Scientist: The target is pyrimidine/purine nucleoside phosphorylase from Sorangium cellulosum: MLKHNSYFNGNVQSVGFERHGRRQTVGVIDTGEFHFSTDAPERMTVVAGELAIRVDGSTEWRAYPAGTSFEVAGKSGFDVRATQPAGYLCEFL

The starting nanobody, numbered sequentially along its chain, is: QLQLVESGGGLVQAGGSMRLSCAASRNTYYFLMGWHRQAPGKQRELVAKILLDEINYADSVKGRFTISRDNTKNTVYLQMNSLKVEDTAVYYCAAEIPLSGLEYWGQGTQVTVSS

Computed backbone of the complex, before any changes:
Amino acid sequence: MLKHNSYFNGNVQSVGFERHGRRQTVGVIDTGEFHFSTDAPERMTVVAGELAIRVDGSTEWRAYPAGTSFEVAGKSGFDVRATQPAGYLCEFL
Amino acid sequence: QLQLVESGGGLVQAGGSMRLSCAASRNTYYFLMGWHRQAPGKQRELVAKILLDEINYADSVKGRFTISRDNTKNTVYLQMNSLKVEDTAVYYCAAEIPLSGLEYWGQGTQVTVSS
């Protein structure tokens, strides 16, 4: 069954599902800056728009336009900056 | 992996109070932490959740239950007041990781409210 998720007063919304035993979500991050923590490693793919990302332990912001991906280690985190709403796919690795 | 351990359940008379605790194996400030419950023959339902400063309650417990956290102890609490027999259930602590949607669940603690 599909599961709707909403975070940060609705500024981050997604639908979660499983495929082949792997947890995935497809969602939108609205304009803003947010911090997310991980427990297991994750792969983020930007599917619409662009996100700027700074992984914990780094001082560098990197831009990820639609069609690009990044991975974040488990038990870590990352900051996200969106200047316009952006869509993403998040996969549990 | 994140581990969650509930405590504080037991038998209580209707009208009474009880406090549940959920100890996490590490910091959960940026996770969506929640209490759910499952009564016999019913589906598991959300009772209360907290992410940063954002708190939400199920309508059936508003005004009676309070979720809170102590980040120095990696612990989330559920204060339950004015308990009713209908609150009888197994109470589960859960964590949801924003974006990935990954969920972690405790083993549950029984709360029994007698008339």

All structures and binding effects here, however believable, are computed rather than measured.

What does the first trial, G101Q in the binder's CDR3, do?

Colleague: It is predicted to tighten binding and becomes the working design. Glycine offers only a backbone hydrogen bond to target R23. Glutamine keeps that, adds hydrogen bonds to target K3 and S14, and rests against both and T25. Either filling space or restraining a flexible loop could explain the gain.

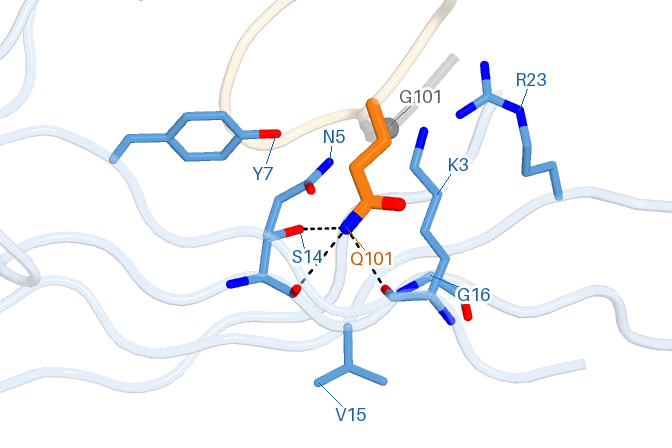
G101Q, with the old residue gray, the new orange, and target residues including K3, S14 and R23 blue. Dashes in these pictures mark polar contacts in a single prediction; the text follows the consensus of the predictions, so the two can differ.

Scientist: What about L102F next door?

Colleague: It is far inferior by the score. Leucine only grazes target R23, D39, A40 and F92, and with phenylalanine the binder has no reliable placement. A rigid ring may fit poorly here.

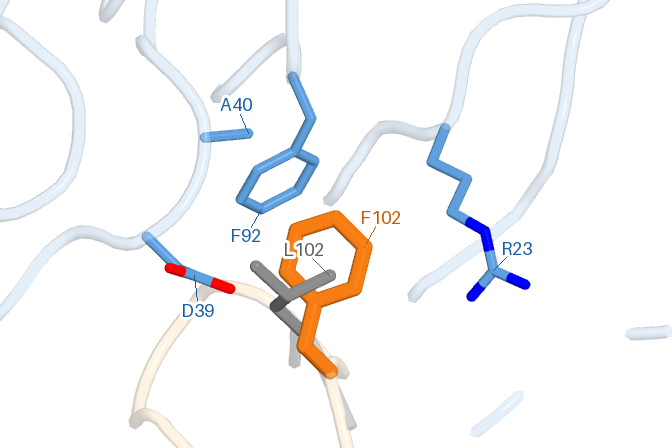
L102F beside target R23, D39, A40 and F92.

Scientist: And E103Q, also in CDR3?

Colleague: Predicted binding is much weaker. The salt bridge to target K3 fades to a faint contact, while binder Q101 loses its packing against K3, and binder E54 against target F8 and N9. These losses come together, so they don't show that the charge itself is needed.

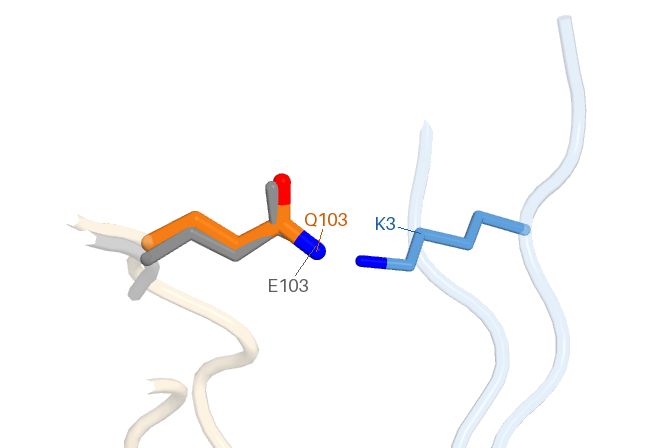
E103Q beside target K3.

Scientist: How does Q101A compare with the working design?

Colleague: The swap is predicted to be harmless, though no improvement, so glutamine stays. Alanine keeps the backbone bond to target R23 but gives up the contacts with K3, S14 and T25. Those may matter less than simply replacing glycine, or new contacts from binder L2 and R26 around target D39 may compensate.

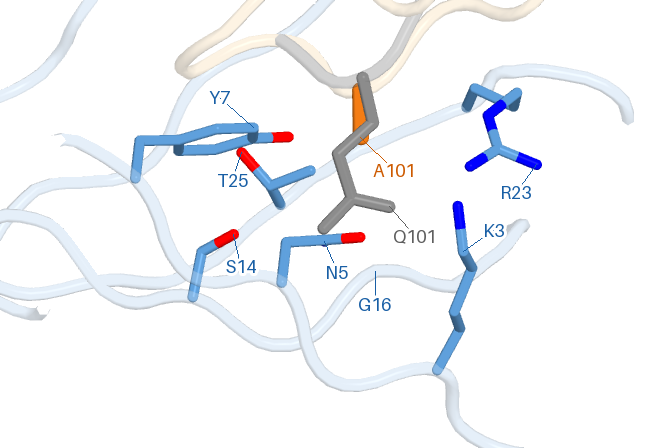
Q101A among target residues including K3, S14, R23 and T25.

Scientist: What happens with R26N in CDR1?

Colleague: It is about level by the score and isn't kept. Arginine's salt bridge to target D39 disappears, asparagine finds no lasting partner, and binder F31 comes off target S37. That bridge seems dispensable here.

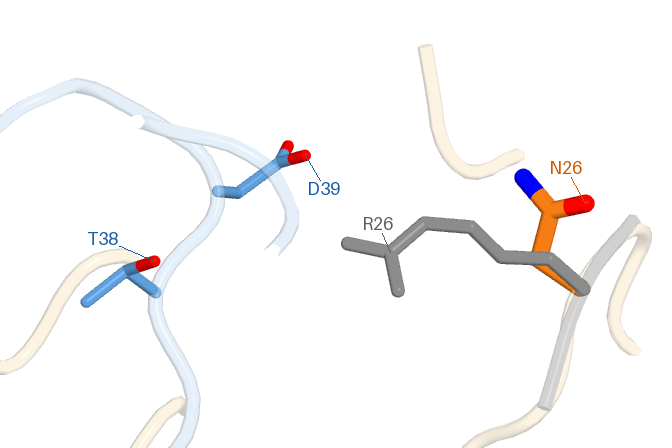
R26N near target T38 and D39.

Scientist: Back in CDR3, what does L102Y do?

Colleague: This variant is predicted to bind much more weakly. Leucine's light contacts around target A40 and F92 give way to a complex too uncertain to interpret. Tyrosine fares like phenylalanine, again suggesting trouble with the ring.

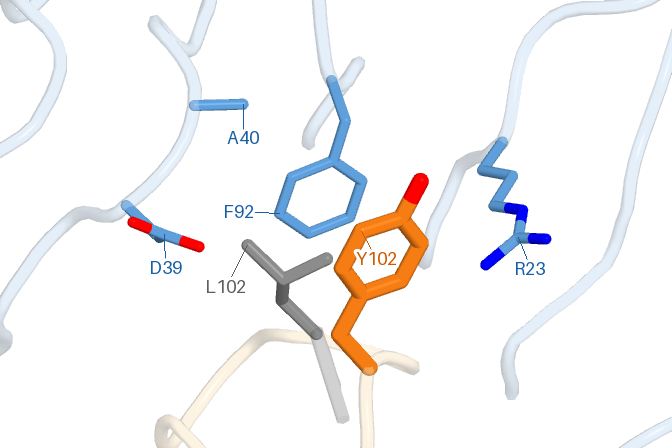
L102Y beside target R23, D39, A40 and F92.

Scientist: And P98Y in the same loop?

Colleague: It is predicted to be very harmful. Proline nestles against the aromatic target residues Y7 and F36, whereas tyrosine yields no trustworthy bound structure. The space is probably too small for it.

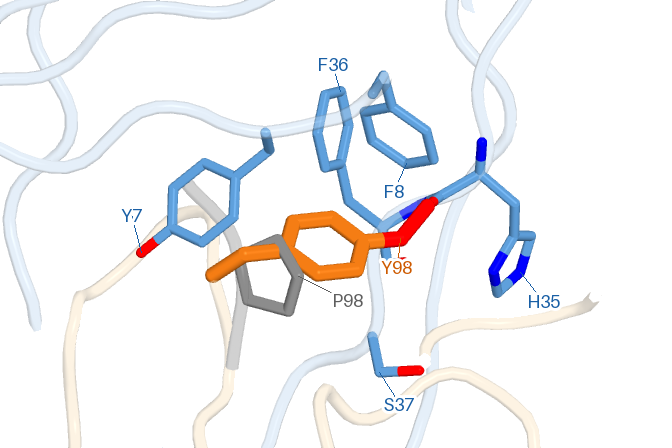
P98Y among target residues including Y7 and F36.

Scientist: Suppose L32M in CDR1 comes with S100W in CDR3?

Colleague: By the score, the pair is far inferior. In the working design, L32 lies against target Y7, while S100 touches target F92 and bonds through its backbone to R23. The variant can't be placed reliably. Tryptophan might crowd that spot, but neither swap can be blamed alone.

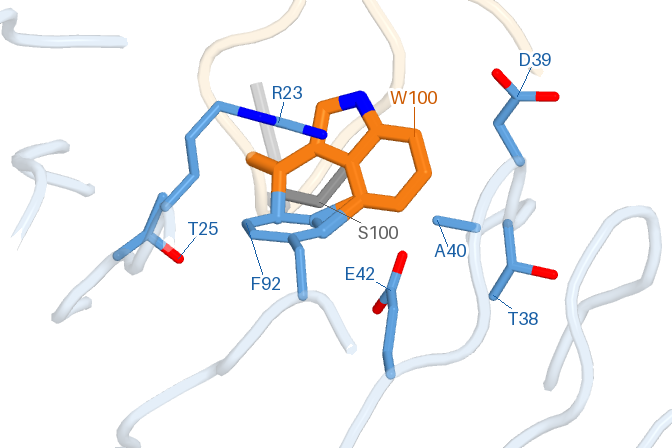
S100W among target residues including R23, E42 and F92.

Scientist: How does Y30S in CDR1 fare?

Colleague: Binding is predicted to weaken. Serine gains a hydrogen bond to target S37, but tyrosine's packing against H35 goes, as does binder Q101's against target K3. A small polar group seems a poor substitute for the ring's broad surface.

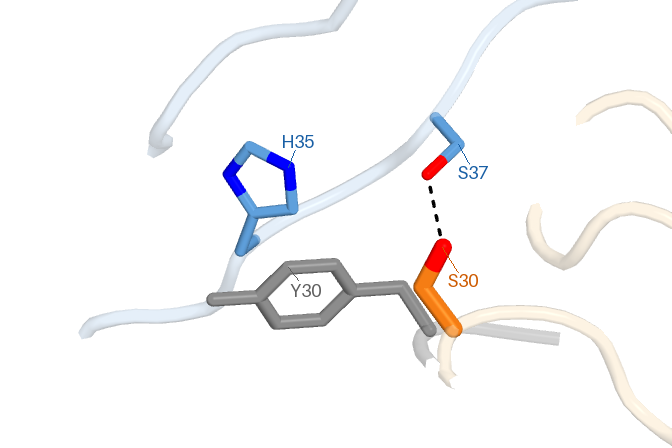
Y30S near target H35 and S37.

Scientist: What about I97T with P98V in CDR3?

Colleague: Together they are superior by the score, and both enter the working design. Isoleucine leans on target D39, while threonine only skims it and its neighbours. Valine keeps proline's packing against target Y7 and F36, and binder L99 trades target C90 for F78. The loop may settle better into this hydrophobic patch, though neither swap is isolated.

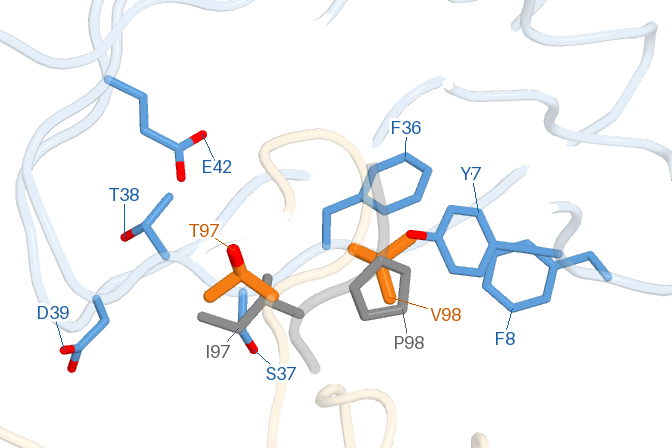
I97T and P98V among target residues including Y7, F36 and D39.

Scientist: On that background, what does L102R do?

Colleague: Predicted binding is about unchanged, so leucine stays. Arginine preserves the contact with target F92 and also reaches A40. Its flexible chain may fit where rings don't, although the aromatic swaps sit in a different version of the loop.

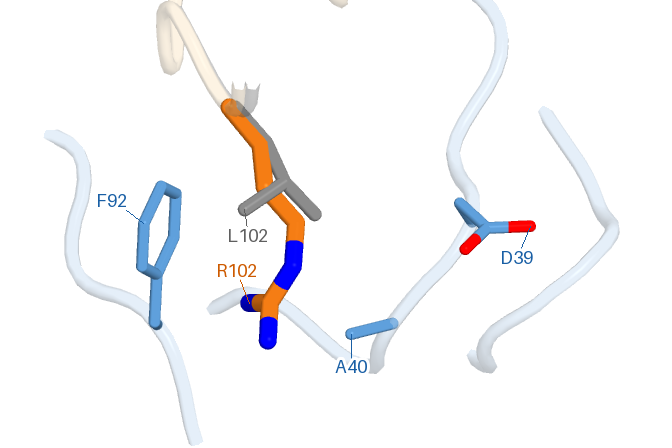
L102R near target D39, A40 and F92.

Scientist: And E103L?

Colleague: That swap is predicted to be helpful and joins the working design. Leucine gives up the salt bridge and hardly reaches target K3, so a negative charge isn't required in this background. The contacts don't explain the gain, or why glutamine fares so differently in the earlier loop.

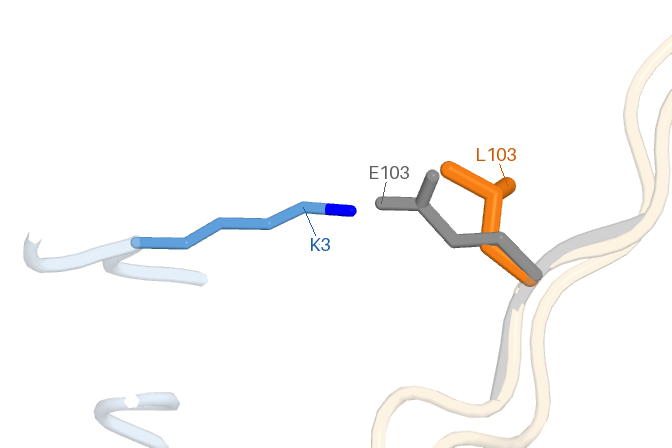
E103L beside target K3.

Scientist: What if Q101G now restores the starting residue?

Colleague: It is predicted to bind far more weakly. Glutamine's hydrogen bonds to target K3, S14 and R23 vanish, leaving glycine just brushing R23 and T25. Since alanine is tolerated earlier, glycine's flexibility or complete lack of a side chain may matter more than those bonds.

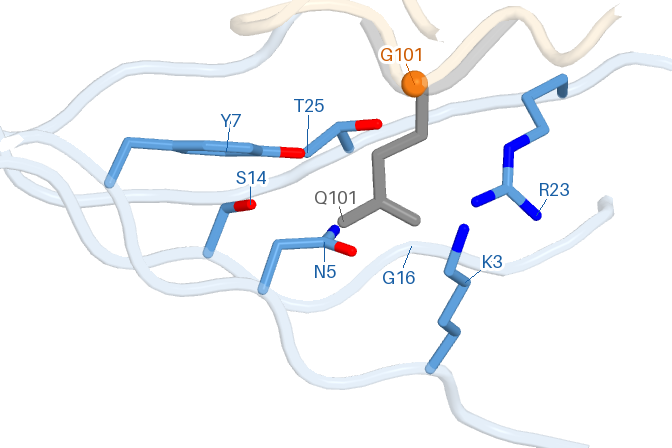
Q101G among target residues including K3, S14, R23 and T25.

Scientist: What about L51V in CDR2 with Y104H in CDR3?

Colleague: The combination is predicted to be very harmful. The shorter valine keeps target Y7 but loses F8, while histidine retains tyrosine's hydrogen bond and packing with target D39. Binder L99 and Q101 also lose hydrogen bonds to target S14. Losing F8 could contribute, but the trial doesn't separate the swaps.

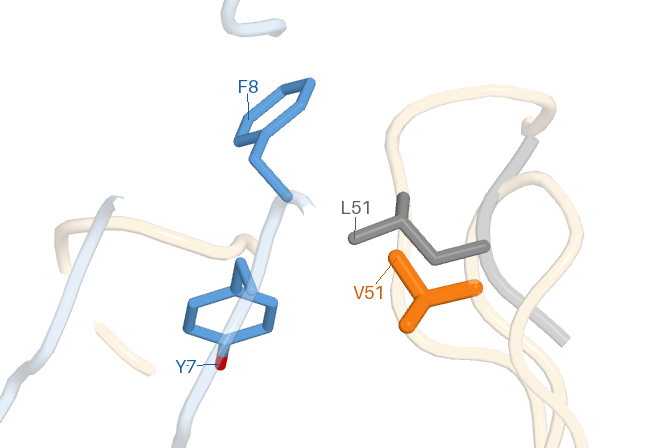
L51V beside target Y7 and F8.

Scientist: Which design is best overall?

Colleague: The one carrying I97T, P98V, G101Q and E103L. It is far superior to the start by the score, with moderate confidence in its predicted interface.

Its sequence is: QLQLVESGGGLVQAGGSMRLSCAASRNTYYFLMGWHRQAPGKQRELVAKILLDEINYADSVKGRFTISRDNTKNTVYLQMNSLKVEDTAVYYCAAETVLSQLLYWGQGTQVTVSS

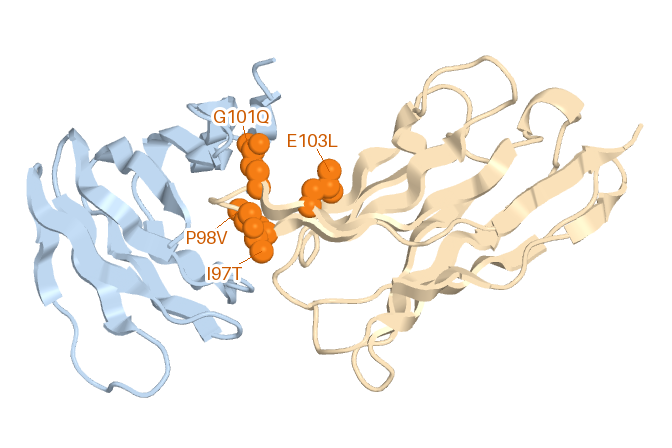
The final complex, with the target pale blue, the binder pale orange, and side chains that differ from the start as orange spheres.

Scientist: So what does this target want from a binder?

Colleague: The predictions favor a CDR3 that fits closely against the target's strands. A compact residue at binder position 98 meets target Y7 and F36, while binder L99, never varied, sits among target I29, F36, M44, F78 and Y88. Binder position 101 does well with glutamine or alanine, 102 with leucine or arginine, and 103 with leucine.

Around that core, they favor binder Y30's ring against target H35. Binder L51 against target Y7 and F8, S100 bonding to target E42, and Y104 at target D39 look worth keeping, though the evidence comes from paired swaps. The choices to avoid in the binder are glycine at 101, tyrosine at 98, aromatic rings at 102, serine at 30 and glutamine at 103. Overall, the predictions seem to reward the loop's fit more than the salt bridges from binder positions 26 and 103.